Researcher: The target is a double-stranded beta-helix domain from Corynebacterium: MTERSTAQHTFIPDLTSPKDVEGGRAVPQVKVEANVDGARVVRIAFQPGDVFADHKAPKPILVMGQLGRIEFTVWPGSEAEGTPEIVELTPGTAIHVPAHQLHALRSLGDAPAAATLILLTGE

The starting binder is an antibody Fv: VH: DVQLQESGPGLVKPSQSLSLTCTVTGYSITDYYHWNWIRQFPGNKLEWMGYINYKGKTYYNPSLKSRISITRDTSKNQFFLQLNSVTTEDTATYYCAIILGARKYWGQGTLVTVSA VL: DIVLTQSPTIMSVSPGEKVTLTCSASSSVVPYFMYWYQQKPGSSPKVWIYSASDLGSGVPARFSGSGSGTSYSLTISSMEAEDAASYFCLQVEQNPFTFGGGTKLELK

Predicted complex (target, then binder):
Amino acid sequence: MTERSTAQHTFIPDLTSPKDVEGGRAVPQVKVEANVDGARVVRIAFQPGDVFADHKAPKPILVMGQLGRIEFTVWPGSEAEGTPEIVELTPGTAIHVPAHQLHALRSLGDAPAAATLILLTGE
Amino acid sequence: DVQLQESGPGLVKPSQSLSLTCTVTGYSITDYYHWNWIRQFPGNKLEWMGYINYKGKTYYNPSLKSRISITRDTSKNQFFLQLNSVTTEDTATYYCAIILGARKYWGQGTLVTVSA
Amino acid sequence: DIVLTQSPTIMSVSPGEKVTLTCSASSSVVPYFMYWYQQKPGSSPKVWIYSASDLGSGVPARFSGSGSGTSYSLTISSMEAEDAASYFCLQVEQNPFTFGGGTKLELK
Repeated sequence: MTERSTAQHTFIPDLTSPKDVEGGRAVPQVKVEANVDGARVVRIAFQPGDVFADHKAPKPILVMGQLGRIEFTVWPGSEAEGTPEIVELTPGTAIHVPAHQLHALRSLGDAPAAATLILLTGE
Repeated sequence: DVQLQESGPGLVKPSQSLSLTCTVTGYSITDYYHWNWIRQFPGNKLEWMGYINYKGKTYYNPSLKSRISITRDTSKNQFFLQLNSVTTEDTATYYCAIILGARKYWGQGTLVTVSA
Repeated sequence: DIVLTQSPTIMSVSPGEKVTLTCSASSSVVPYFMYWYQQKPGSSPKVWIYSASDLGSGVPARFSGSGSGTSYSLTISSMEAEDAASYFCLQVEQNPFTFGGGTKLELK
């Protein structure tokens, strides 16, 4: 199909911003930055020591490092069973996680970190 | 499996310090979670008191900040609560817990009564 | 502080009936940071629903959670005797973390 409707582009500013900080937070900031065709773009921003605890997504996700160092943990199934795989996300790296597969993130080191999560909605 | 167990005195006099230990088995307190203290008052109201994270940094409820201290001993896989200058209003069941994520990791709780 | 208000304080339900428990927040909470806990007498609280809608480990499929912004709910599609307990919501978005006052669910 060579013809399709013209869609307005969506600009997503600075995905590397480390924080909208209020001190003492135990969890990262999570902000939906855009809903576009087939994707929801989410910024996840960490202060040192922040943990995005184990959870699942209803759709596949692509998670890209944007700032600093993030430990990404993924379990083999939908429950906290079995040996997890651990990778480090930094700028220029990404991981794909299928729908319903349990995963967690935490910041590493003493500097702020950030990741972009793209929820692959397929719609 | 991860298990948490609170221990310490059940009776404390007003103006003294309340001190509790959480002993963790089946998981290292340095590996991942935030290690919390939570209390439940008579009448069932729950209050988050604070945590020590896996790196040893502490975060406290502002209402307790001048009186609370959370520390750890990684060689014994334990973390500790100290609450100073207690009053009868500090009478509660005290729990150590992991409260984030999908898993159920709370201690049994220990009643601490503050009375003269 | 984010104040979580749960209503009703006590609810009595017959076996097989649908149950809906509510939690209202004084300001908006991202669903990821809203939790539900179940507590039976003499026991510690247990995570029942995390991130607004995901069931805790071992939680029966008759339970569900939903909500966004300032309004969240826990639903039991068909009441069972073992579901009689107190249920507390918890927000972990902002310091201090705060619990709701709880709803005691009783079997008629």

Where do they meet?

Modeller: Numbering each chain sequentially, the heavy chain covers target Val51, Asp54 and Arg106, the light chain covers target Val27, Val30 and Phe52, and both reach the loop around target Ala26. All structures and binding effects here are computed, not measured.

Researcher: Heavy Asp31 hydrogen-bonds through its backbone to target Arg106, heavy Lys55 bonds to target Gly109's backbone, and heavy Ile99 has no steady contact. Do Asp31Ser, Lys55Arg and Ile99Leu improve affinity?

Modeller: Yes, predicted affinity improves, and this mutant becomes the template. Both bonds persist, and heavy Arg55 adds a salt bridge to target Asp110. That may explain the gain, though no substitution is isolated.

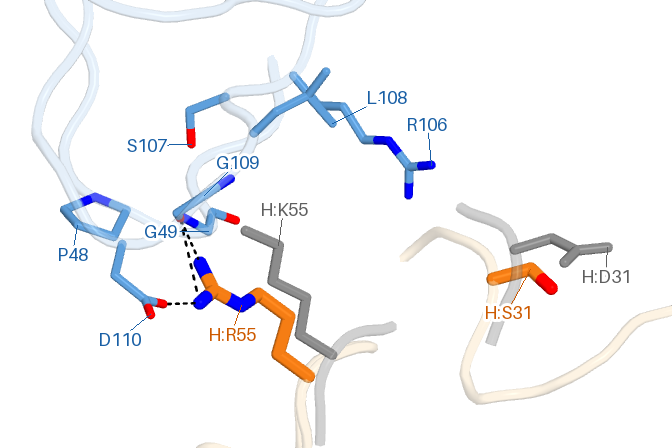
Heavy Lys55Arg and Asp31Ser near target Arg106, Gly109 and Asp110, with old side chains gray, new ones orange and target residues blue. Only one of the repeated predictions is pictured each time, with dashes for its possible hydrogen bonds; a bond that most other predictions lack is treated as absent in the text.

Researcher: Heavy Ser31 holds that backbone bond, while heavy Thr58 has no stable partner. With Ser31Asn and Thr58Ile, would binding stay the same?

Modeller: No, predicted binding increases, so both enter the template. Their own contacts are unchanged and offer no explanation. Elsewhere, heavy Arg55 gains a bond to target Ser107's backbone, and heavy His34 loses one to target Ala26.

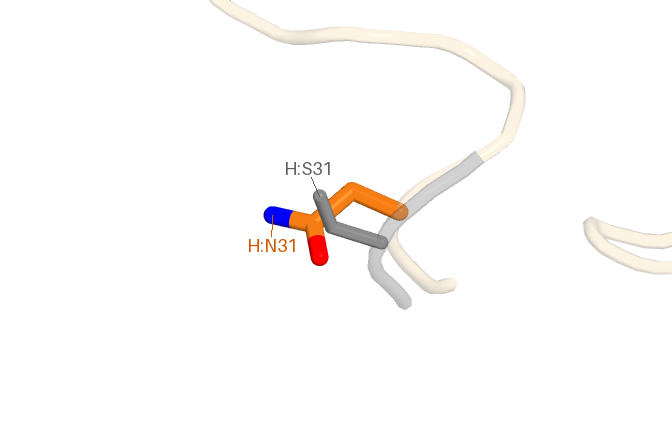
Heavy Ser31Asn, with no target residue near enough to draw.

Researcher: Heavy Tyr54 lies against target Val51 and Arg106, and heavy Gly101 grazes target Ala53 and Asp54. Do Tyr54Arg and Gly101Ala help or spoil binding?

Modeller: They spoil it badly in the prediction, leaving no reliable bound structure to interpret. Replacing a ring with a positive charge beside target Arg106 is one possible cause.

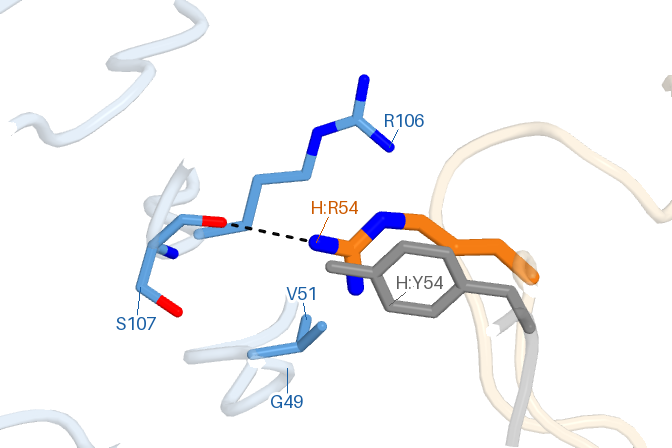
Heavy Tyr54Arg with target Val51 and Arg106.

Researcher: How do heavy Gly101Asp and light Tyr50Pro change affinity? That tyrosine only brushes target Asp54 to Lys56 and Leu102.

Modeller: They probably leave predicted affinity about unchanged, and the template stands. Heavy Asp101 sits near the like-charged target Asp54, and light Pro50 loses touch, while light Asp54 bonds to target Lys56's backbone. Gains and losses may cancel.

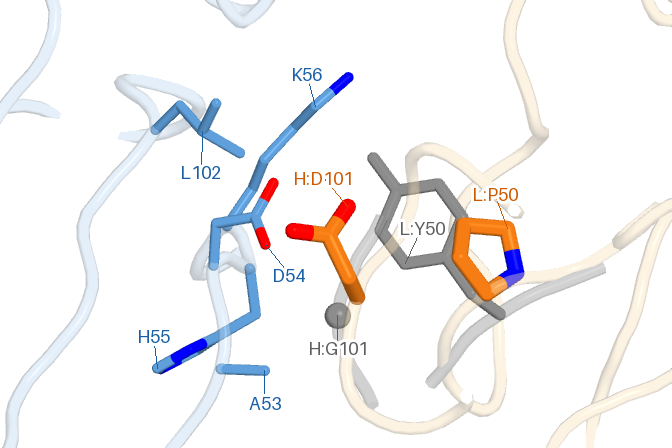
Heavy Gly101Asp and light Tyr50Pro near target Asp54, His55 and Lys56.

Researcher: Heavy Tyr51 touches target Ala26 and bonds to target Arg25's backbone. Heavy Asn53 skims target Gly49, and heavy Leu100 rests on target Val27. Do Tyr51Trp, Asn53Gly and Leu100Val improve affinity?

Modeller: No, predicted affinity drops sharply. Heavy Trp51 keeps the packing but not the bond, heavy Gly53 loses contact, and the shorter heavy Val100 meets target Ala53 instead of Val27. A looser hold on target Arg25 to Val27 may be responsible.

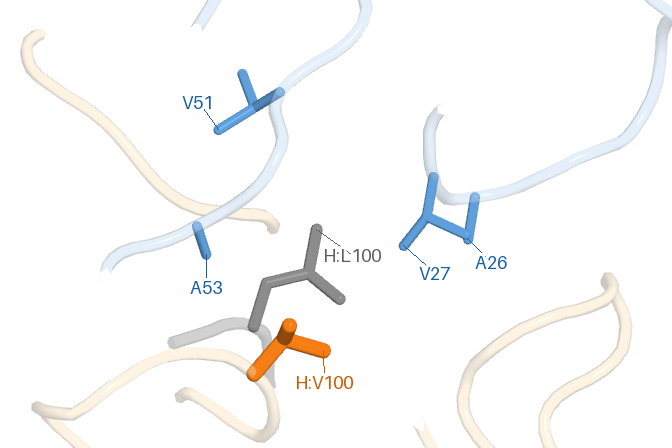
Heavy Leu100Val with target Val27 and Ala53.

Researcher: Light Glu93's backbone bonds to target Arg25. With light Glu93Trp, plus heavy Leu100Asn at the target Val27 contact, would binding hold steady?

Modeller: No, it is predicted to fall steeply. Light Trp93 spreads over target Arg25, Val27 and Gln29 but loses the bond. Polar heavy Asn100 also leaves target Val27 for Ala53, suggesting that leucine's hydrophobic reach matters.

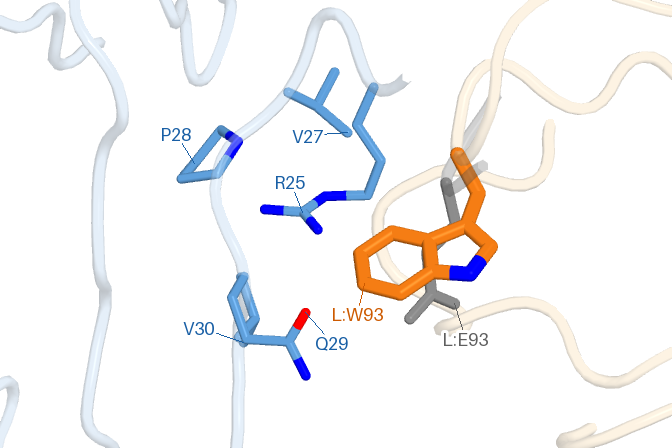
Light Glu93Trp with target Arg25, Val27 and Gln29.

Researcher: Heavy Tyr59 covers target Gly23 and Gly24. Does Tyr59Arg, with Gly101Lys at the lightly touching heavy glycine, help or harm?

Modeller: The pair greatly harms predicted binding. Heavy Lys101 forms a salt bridge with target Asp54, and heavy Arg59 bonds to target Arg25's backbone. These apparently cannot offset the losses, which include the ring lying flat on the glycines.

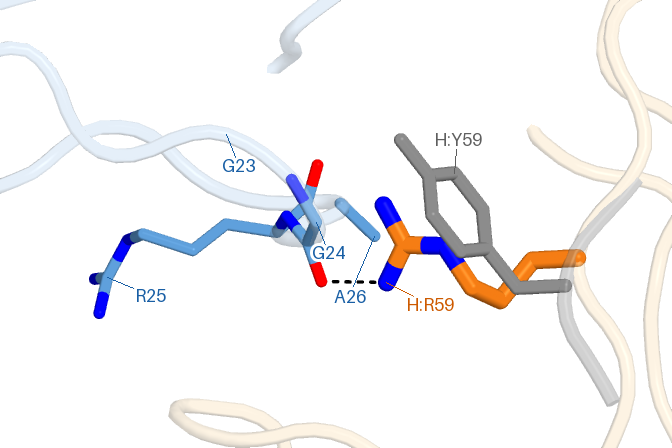
Heavy Tyr59Arg with target Gly23, Gly24 and Arg25.

Researcher: Heavy Arg55 contacts target Gly49, Ser107 and Gly109. Heavy Ala102's backbone bonds to target Asp54, and light Phe97 touches target Ala26. What do Arg55Ala, Ala102Pro and Phe97Leu do?

Modeller: They probably lower affinity, by the prediction. Heavy Ala55 and light Leu97 lose their contacts, presumably for lack of reach. Heavy Pro102, having no backbone NH, leans on target Asp54 instead. Their effects cannot be separated.

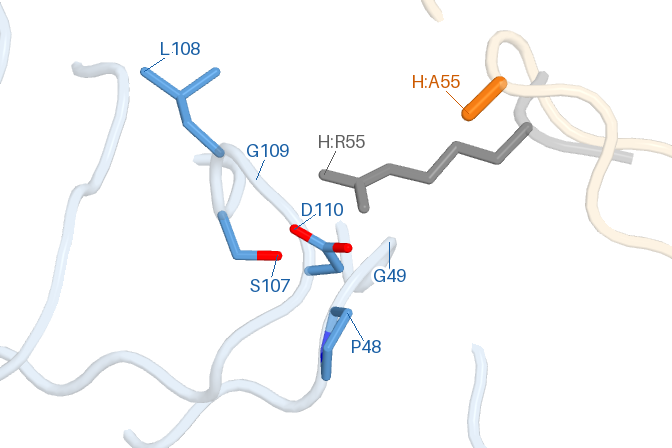
Heavy Arg55Ala with target Gly49, Ser107 and Gly109.

Researcher: Do heavy Asn31Ser and Arg55Lys improve affinity? Those residues currently bond to target Arg106 and to the target Ser107 and Gly109 backbones, respectively.

Modeller: No, computed affinity drops. Heavy Ser31 keeps its bond, but heavy Lys55 retains the Gly109 bond without the Ser107 one. Arginine's broad guanidinium may span these backbone groups better.

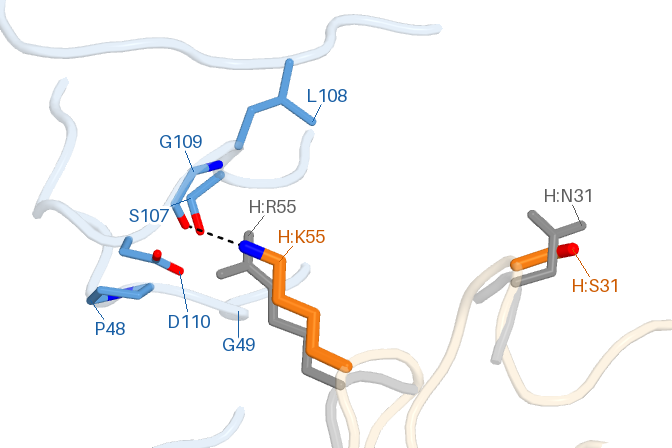
Heavy Arg55Lys and Asn31Ser, with target Ser107 and Gly109.

Researcher: Light Tyr32 sits against target Phe52 and His55, and light Asp54 grazes target Lys56. With light Tyr32Trp and Asp54Glu, plus Arg55Ile at the heavy chain's backbone-binding arginine, would binding be unchanged?

Modeller: No, modelled binding decreases. Light Trp32 touches target Val30, Phe52 and Leu117, and light Glu54 settles against target Lys56. Heavy Ile55 still meets target Gly49, but its side chain cannot hydrogen-bond, a likely cost.

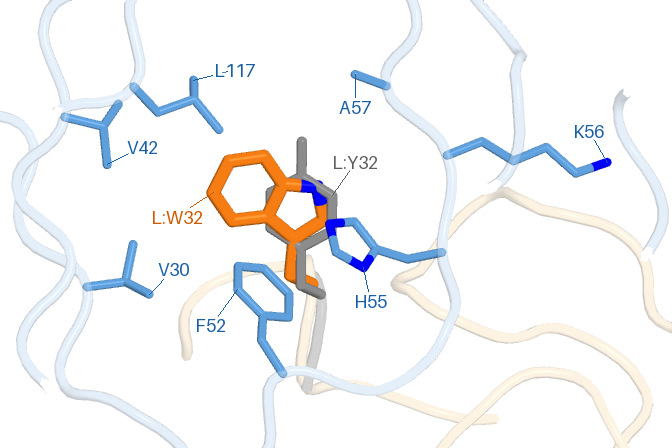
Light Tyr32Trp with target Val30, Phe52 and Leu117.

Researcher: Does heavy Tyr59Gly, at the ring over target Gly23 and Gly24, help or hurt alongside light Ser51Val? That serine scarcely reaches target His55.

Modeller: Predicted binding suffers greatly. Light Val51 remains marginal, heavy Gly59 has no steady contact, and heavy Ala102 loses its bond to target Asp54. As with Tyr59Arg, the missing ring is a plausible cause.

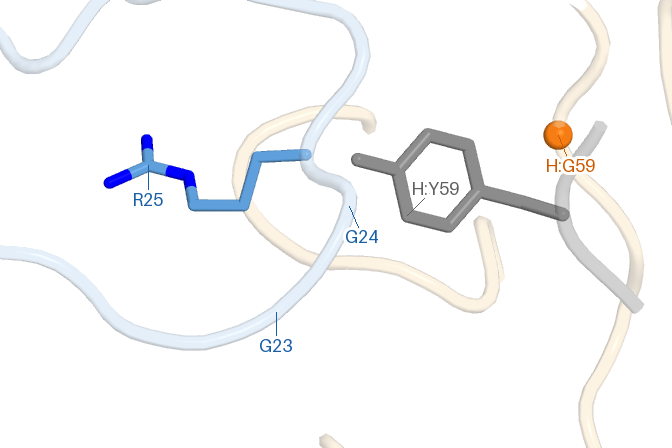
Heavy Tyr59Gly with target Gly23 and Gly24.

Researcher: How do heavy Leu100Thr and Ala102Thr change affinity, given the original contacts with target Val27 and Asp54?

Modeller: Predicted affinity is probably much lower. Heavy Thr102 adds bonds to target Asp54 and touches target Leu102, but heavy Thr100 abandons target Val27. Valine and asparagine did likewise, which points to leucine's reach, although each came with other substitutions.

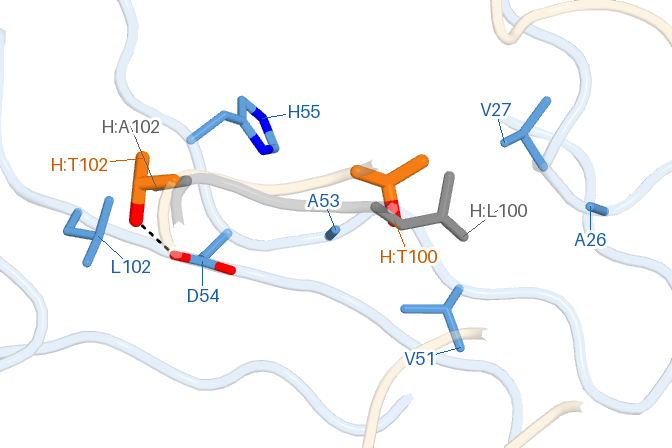
Heavy Ala102Thr and Leu100Thr with target Val27, Asp54 and Leu102.

Researcher: Heavy Tyr54 covers target Val51 and Arg106, and heavy Arg55 bonds to target Ser107 and Gly109. Do Tyr54Phe and Arg55Lys improve affinity?

Modeller: No, expected affinity declines. Heavy Phe54 preserves the ring's contacts, while heavy Lys55 again misses target Ser107. That makes lysine the likelier cause, without clearing phenylalanine.

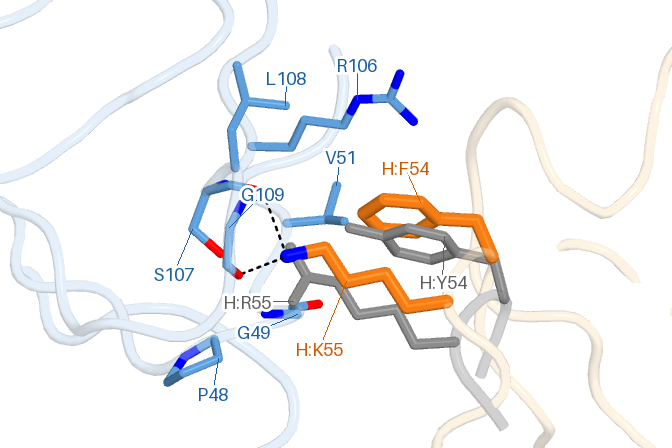
Heavy Arg55Lys and Tyr54Phe with target Val51, Arg106 and Ser107.

Researcher: Heavy Ala102 has its backbone bond to target Asp54, and light Gly56 has no lasting contact. With Ala102Pro and Gly56Ala, would binding remain the same?

Modeller: No, predicted binding increases, and both are kept. Heavy Pro102 trades the bond for packing against target Asp54, and light Ala56 still has no steady contact. Proline may stiffen the loop usefully, and its earlier poor showing may reflect the accompanying substitutions.

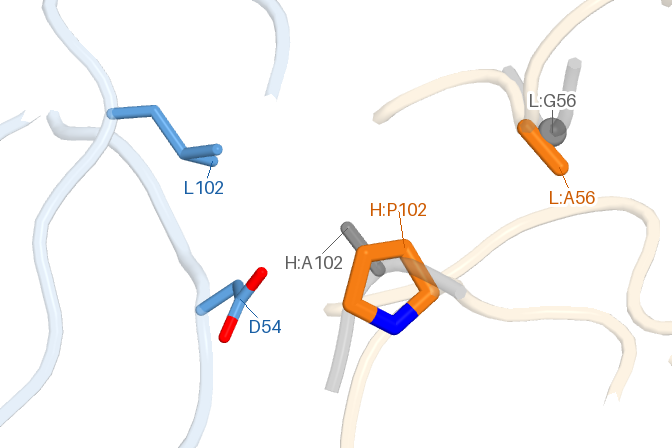
Heavy Ala102Pro and light Gly56Ala, with target Asp54 and Leu102.

Researcher: Which design is best overall?

Modeller: That last mutant, predicted to bind far better than the start. It carries heavy Asp31Asn, Lys55Arg, Thr58Ile, Ile99Leu and Ala102Pro, plus light Gly56Ala: VH: DVQLQESGPGLVKPSQSLSLTCTVTGYSITNYYHWNWIRQFPGNKLEWMGYINYRGKIYYNPSLKSRISITRDTSKNQFFLQLNSVTTEDTATYYCAILLGPRKYWGQGTLVTVSA VL: DIVLTQSPTIMSVSPGEKVTLTCSASSSVVPYFMYWYQQKPGSSPKVWIYSASDLASGVPARFSGSGSGTSYSLTISSMEAEDAASYFCLQVEQNPFTFGGGTKLELK

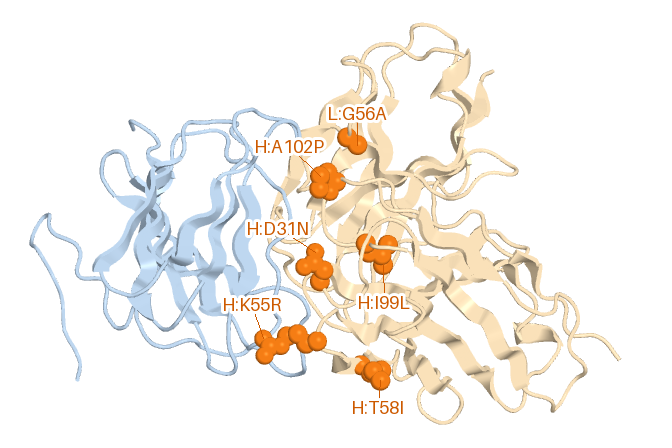
The final complex, target pale blue and binder pale orange, with changed side chains as orange spheres.

Researcher: What does this target want from a binder?

Modeller: The predictions favor arginine at heavy 55 for target Gly109 and Asp110, leucine at heavy 100 for target Val27, and tyrosines at heavy 51, 54 and 59 against target Ala26, Arg106 and Gly24. Heavy Pro102 and Arg103 meet target Asp54 with packing and opposite charge. Light Tyr32, Phe33 and Phe97 supply rings for target Phe52, Val27 and Ala26.

They argue against shortening heavy 100, replacing heavy Arg55, or removing the rings at heavy 54 and 59, though all this evidence comes from combined substitutions. New polar bonds do not appear to repay lost packing at heavy 59 or 100.